# Nanobody substitutions against ThiS

The target is the thiamine biosynthesis protein ThiS from Porphyromonas.

Target sequence: MQILLNKRSVEVPEGMSLQALAVSQDLDTKYVAIAVNMHVIKRDSWEQTLLKEGDSITIIGISKGG

Starting nanobody, numbered sequentially rather than by an antibody scheme: EVQLLESGGGLVQAGDSLRLSCAASGRTSGIISMGWFRQAPGKEREFVAAIGRDSGRTYYADSVKGRFTISRDNAKNTVYLQMNSLKPEDTAIYYCAAIVRTDREDTGIIVLTEYWGQGTQVTVSS

All structures and binding outcomes described here are computed predictions, not measurements.

## CDR2 and the target's helix

True or false: Ala50Met in the nanobody strengthens predicted binding to the target.

False; predicted binding is essentially unchanged. Ala50, in CDR2, rests against Val23 of the target's helix, and the longer methionine touches that same residue without finding another. The binder's Arg57 also loses its hydrogen bond to the backbone of target Asp26. Extra hydrophobic length seems to add little here, and the starting design remains the parent sequence.

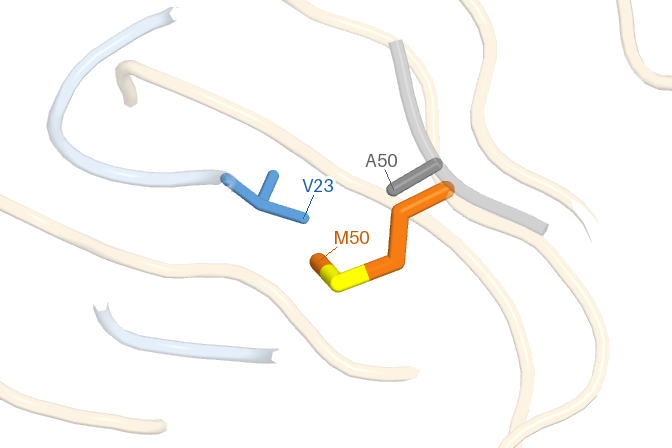
Ala50Met beside target Val23, with the old side chain in gray, the new one in orange and the target's residues in blue. The close-ups each come from a single predicted structure, whose polar contacts are dashed; only those that persist from model to model count as bonds in the text.

Would I regret ordering Gly52Arg, going by predicted binding?

No, predicted binding improves. Gly52 in CDR2 only grazes the target's Asp26. Arginine lies against that aspartate, forms a salt bridge with it and hydrogen bonds to the backbone of target Val23 and Ser24. The end of a helix exposes carbonyl oxygens, which probably suit arginine's positive charge and multiple donors. Although the binder's Leu112 loses contact with target Val12, this variant becomes the parent sequence.

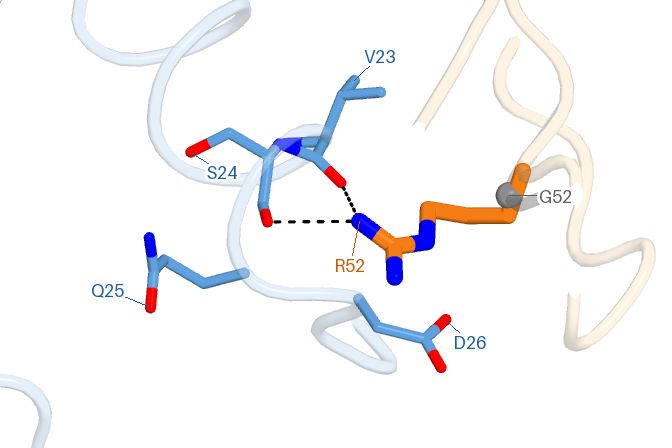
Gly52Arg with target Val23, Ser24, Gln25 and Asp26.

## CDR3 and the target's strand

Does the Ile109Val variant retain, exceed or fall short of the predicted binding of the parent sequence?

It retains it. Ile109 in CDR3 sits against the target's Ser9, whereas valine, a carbon shorter, only brushes target Gln2, Ser9 and Glu11. Loosening this contact has no evident cost, which suggests that it contributes little. The parent sequence keeps isoleucine.

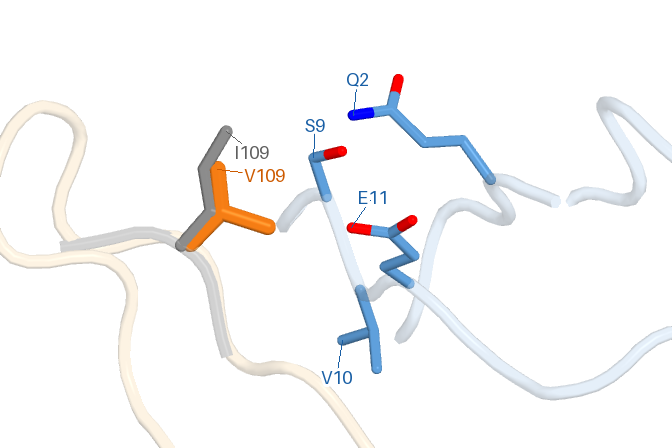
Ile109Val with target Gln2, Ser9, Val10 and Glu11.

Is the Ile110Pro variant predicted to bind the target worse than the parent sequence?

No, it is predicted to bind better. Like isoleucine, proline at this CDR3 position contacts the target's Val10 and makes a backbone hydrogen bond with target Glu11. Proline has no amide hydrogen but can still accept a bond through its carbonyl. The binder's Ile109 now reaches target Val10 too, so the rigid ring may hold the loop in a shape that fits the strand. Pro110 joins Arg52 in the parent sequence.

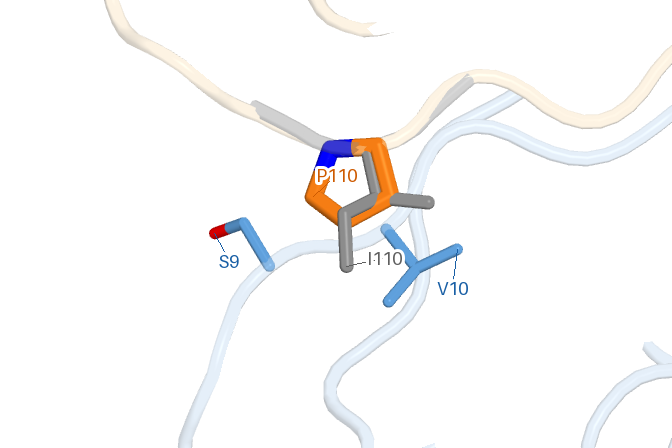
Ile110Pro with target Ser9 and Val10.

## Contacts around the target's Ser24, Asp26 and Glu11

True or false: Ser33Phe strengthens predicted binding.

False; predicted binding gets weaker. Ser33 in CDR1 makes only glancing contact with the target's Val23, while phenylalanine presses against both Val23 and Ser24. In CDR3, however, the binder's Ile99 loses target Ser24 and its Leu112 loses target Val10. The ring may be wedging itself in at the expense of existing contacts, and serine stays.

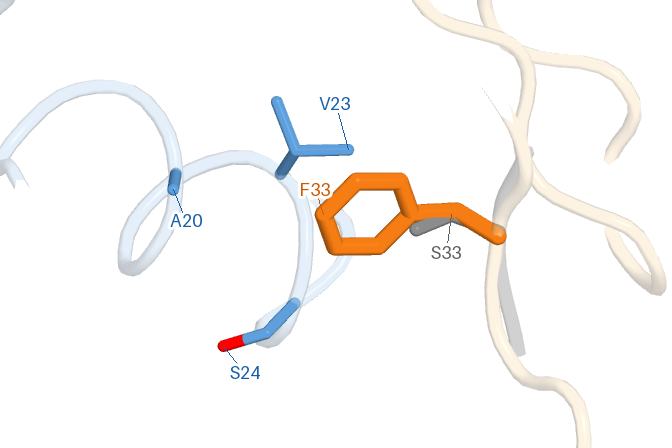
Ser33Phe with target Ala20, Val23 and Ser24.

Is Ile32Leu a substitution I'd regret ordering, as far as predicted binding goes?

Not really; predicted binding is unchanged. Both isoleucine and leucine at this CDR1 position lean on the target's Ser24. They have the same size and differ in where they branch, a detail this contact appears to tolerate. The parent sequence keeps Ile32.

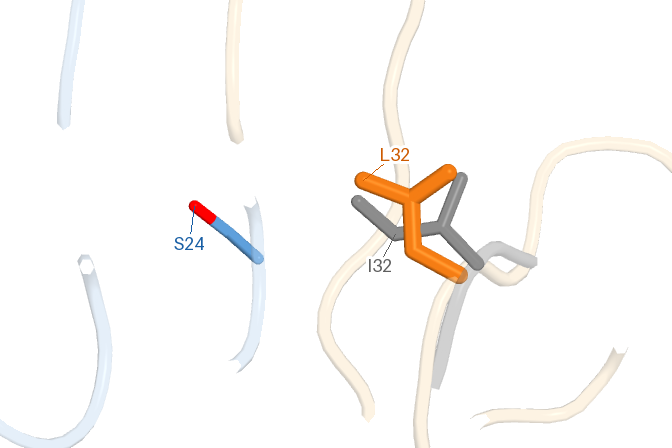
Ile32Leu beside target Ser24.

Does the Val111Ile variant retain, exceed or fall short of the parent sequence in predicted binding?

It retains it. Val111 in CDR3 lies against the target's Glu11, and isoleucine does the same. Both branch close to the backbone and favor an extended conformation, so the added carbon probably fits without disturbing the pairing with the target's strand. With nothing gained, valine stays.

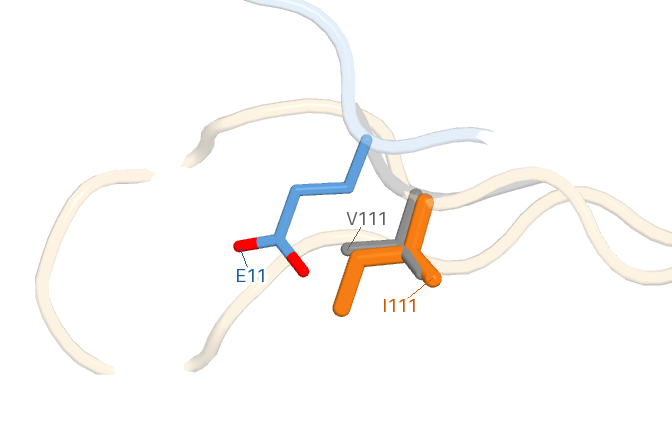
Val111Ile beside target Glu11.

Is the Tyr59Trp variant expected to bind worse than the parent sequence?

Yes, it is predicted to be worse. Tyr59 in CDR2 nestles against the target's Val23, Leu27 and Thr29 and hydrogen bonds to the Leu27 backbone. Tryptophan keeps that bond and the Val23 contact but trades packing against Leu27 and Thr29 for Asp26.

Its neighbors in the binder change too. Arg52 loses its salt bridge to target Asp26, and Arg57 loses both its bond to the Asp26 backbone and its contact with target Leu27. The larger ring seems to unsettle the whole cluster, and tyrosine is kept.

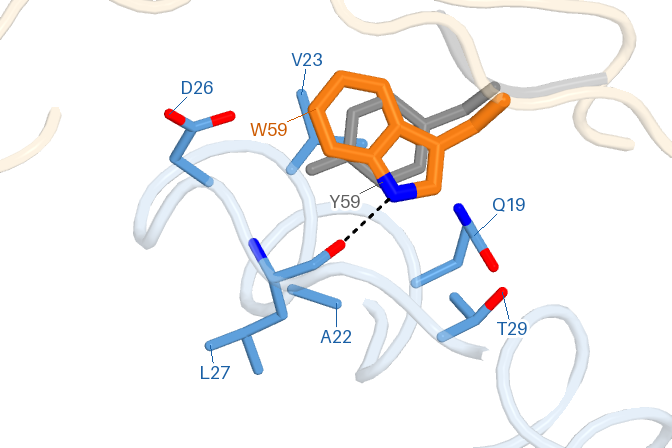
Tyr59Trp with target Gln19, Ala22, Val23, Asp26, Leu27 and Thr29.

True or false: Val111Tyr strengthens predicted binding.

False; predicted binding becomes much weaker. Tyrosine still touches the target's Glu11, as valine does, but the binder's Arg104 loses its salt bridge to that glutamate. Since isoleucine is tolerated here, the likely problem is a bulky ring crowding the space around Glu11, though the contacts alone do not account for so large a drop. Val111 remains.

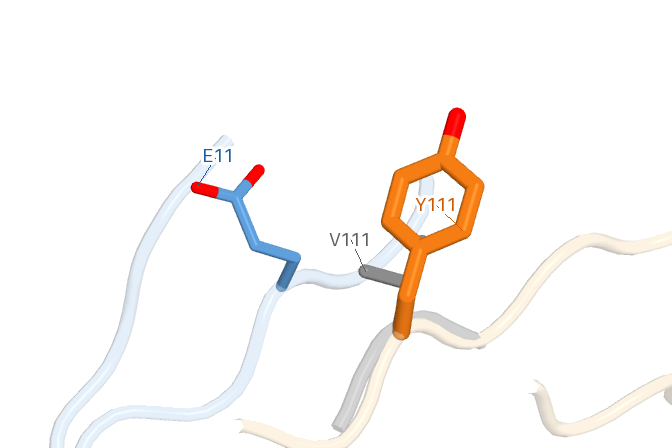
Val111Tyr beside target Glu11.

Judging by predicted binding, would I regret ordering Arg52Lys?

Probably; predicted binding gets far worse. Lysine keeps the positive charge and touches the target's Ser24 and Asp26, but arginine's salt bridge to Asp26 and its hydrogen bonds to the Val23 and Ser24 backbone all disappear. The binder's Asp54 is no longer close to the like-charged target Asp26, yet this does not rescue the variant. The site appears to need the reach and flat, multiple-donor shape of arginine, which stays in the parent sequence.

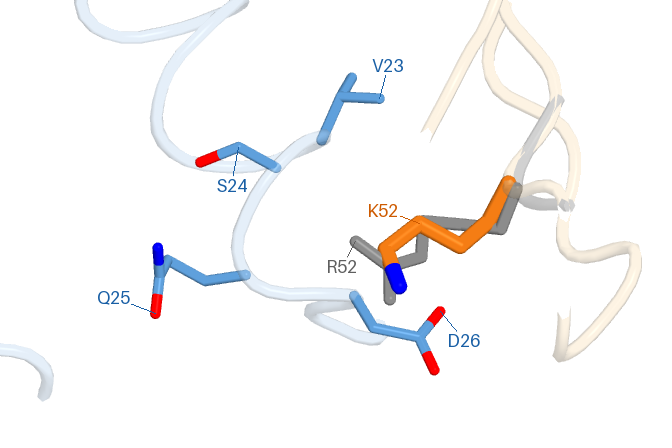
Arg52Lys with target Val23, Ser24, Gln25 and Asp26.

Does the Ile99Leu variant retain, exceed or fall short of the predicted binding of the parent sequence?

It retains it. Ile99 in CDR3 rests on the target's Ser24, and leucine holds that contact while also reaching target Met16. Either medium-sized hydrophobic side chain seems adequate, and an added contact need not bring a predicted gain. Isoleucine is kept.

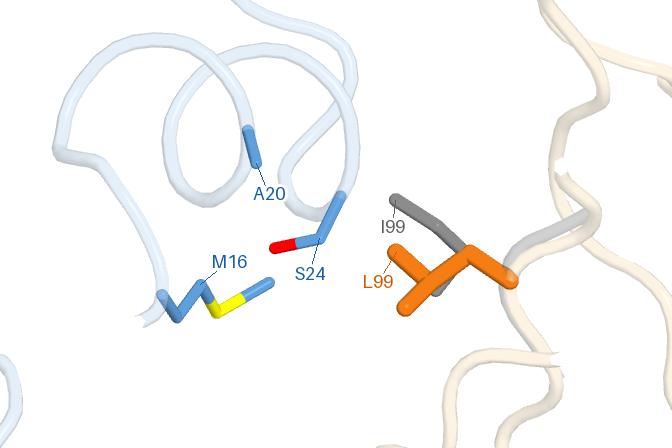
Ile99Leu with target Met16, Ala20 and Ser24.

## CDR1 and the polar contacts of CDR2 and CDR3

Is the Ser29Phe variant predicted to bind worse than the parent sequence?

No, it is predicted to bind better. Neither serine nor phenylalanine at this CDR1 position makes a lasting contact with the target, so the contacts do not explain the gain. An effect on the loop's shape is possible but unproven. Phe29 is carried forward with Arg52 and Pro110.

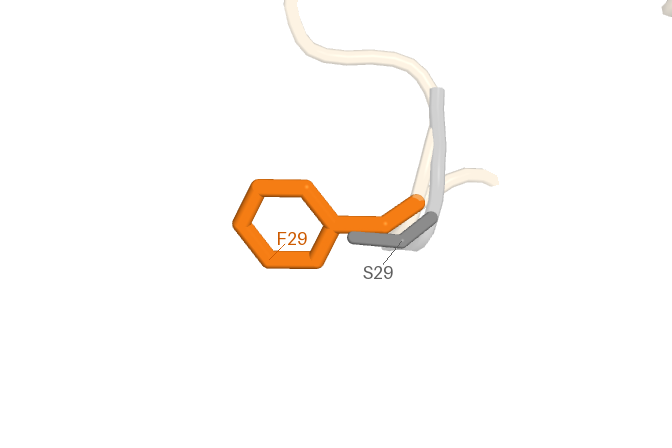
Ser29Phe, with no target residue near enough to be drawn.

True or false: Tyr59Met strengthens predicted binding.

False; predicted binding gets weaker. Methionine keeps tyrosine's contacts with the target's Val23 and Thr29 and adds Ala22, but it neither packs against target Leu27 nor hydrogen bonds to its backbone.

The wider interface also shifts. The binder's Ser33 gains packing and a backbone hydrogen bond at target Val23. Around target Glu47, framework Phe37 gains contact, Phe47 loses its packing and backbone bond, and the binder's like-charged Glu46 is no longer close. Both tryptophan and methionine give up packing against target Leu27, suggesting that tyrosine's fit there matters. Tyr59 stays.

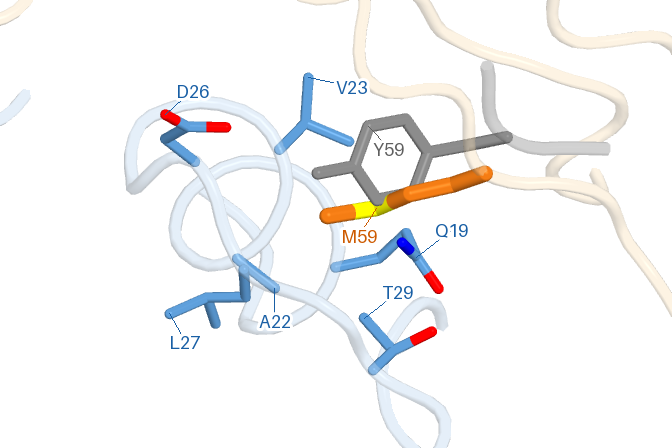
Tyr59Met with target Gln19, Ala22, Val23, Asp26, Leu27 and Thr29.

Is Ser55Trp an order I'd regret, in terms of predicted binding?

Not really; predicted binding is about the same. Ser55 in CDR2 hydrogen bonds to the target's Asp26, while tryptophan finds no stable partner. The binder's Arg57 also loses its bond to the Asp26 backbone, and its Lys65 comes near the like-charged target Arg43. The serine's bond appears dispensable, perhaps because both CDR2 arginines still pair with Asp26. The substitution is not carried forward.

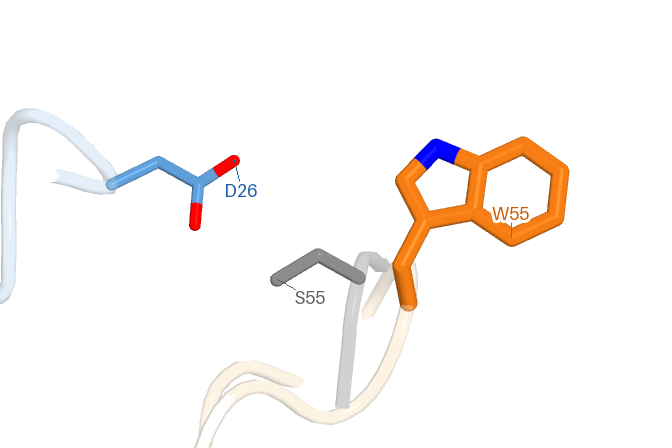
Ser55Trp near target Asp26.

Does the Arg104Gln variant retain, exceed or fall short of the parent sequence in predicted binding?

It retains it. Arg104 in CDR3 lies against the target's Glu11 and forms a salt bridge with it, and glutamine replaces this with a hydrogen bond. A neutral donor seems sufficient, so the loss of charge pairing alone is unlikely to explain the Val111Tyr result. The parent sequence keeps arginine.

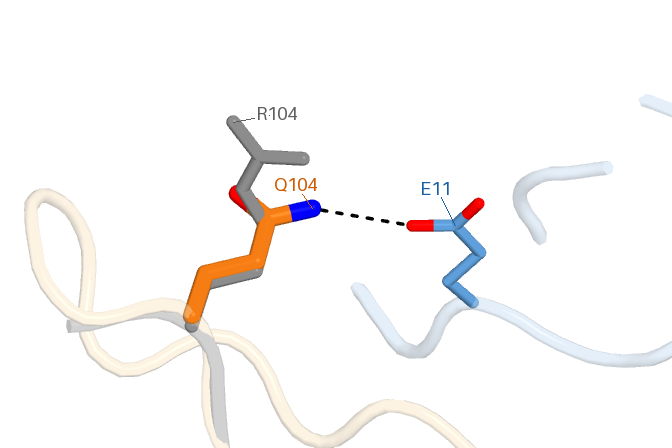
Arg104Gln beside target Glu11.

Is the Arg57His variant expected to bind worse than the parent sequence?

Yes, it is predicted to be worse. Arg57 in CDR2 forms salt bridges with the target's Asp26 and Asp28, hydrogen bonds to the Asp26 backbone and lies along Leu27 and Asp28. Histidine manages only a hydrogen bond to Asp26, and the binder's Tyr59 loses its packing against target Leu27. Shorter and mostly uncharged, histidine probably cannot span this acidic loop. Arg57 is kept.

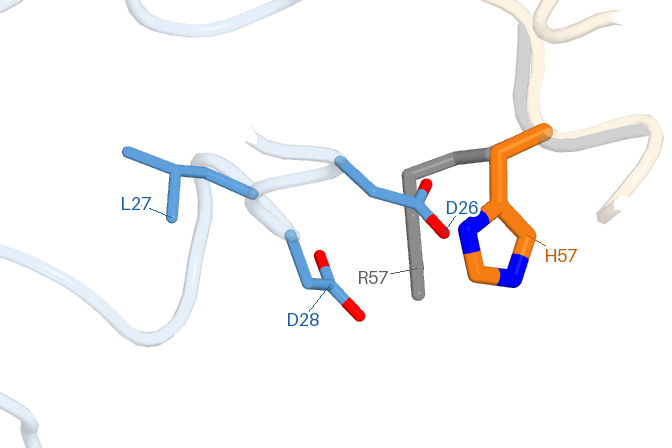
Arg57His with target Asp26, Leu27 and Asp28.

## What ThiS wants from a binder

The best design combines Ser29Phe, Gly52Arg and Ile110Pro. It is predicted to bind far better than the starting nanobody, with moderate confidence in the modelled interface.

Final sequence: EVQLLESGGGLVQAGDSLRLSCAASGRTFGIISMGWFRQAPGKEREFVAAIRRDSGRTYYADSVKGRFTISRDNAKNTVYLQMNSLKPEDTAIYYCAAIVRTDREDTGIPVLTEYWGQGTQVTVSS

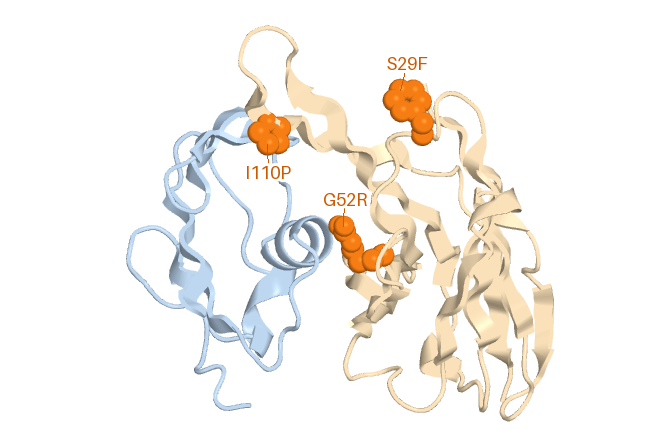
The final complex, with the target in pale blue, the binder in pale orange and the side chains that differ from the start as orange spheres.

The predictions favor a CDR2 matched to the end of the target's helix and the acidic loop after it. Binder position 52 calls for arginine, engaging target Asp26 and the backbone of Val23 and Ser24. A second arginine at 57 spans target Asp26 and Asp28, while tyrosine at 59 both packs against target Leu27 and bonds to its backbone.

Along the target's strand, they favor a CDR3 that pairs with the Glu11 backbone through binder positions 110 and 112, with proline at 110 and a compact, branched side chain at 111. Position 104 accepts arginine or glutamine, positions 32, 99 and 109 tolerate similar aliphatic residues, and 50 and 55 accept larger ones without benefit. Phenylalanine at 29 is favored for reasons the contacts do not reveal.

The predictions argue against bulky rings at binder positions 33 and 111, tryptophan or methionine at 59, histidine at 57 and, especially, treating lysine as a stand-in for arginine at 52.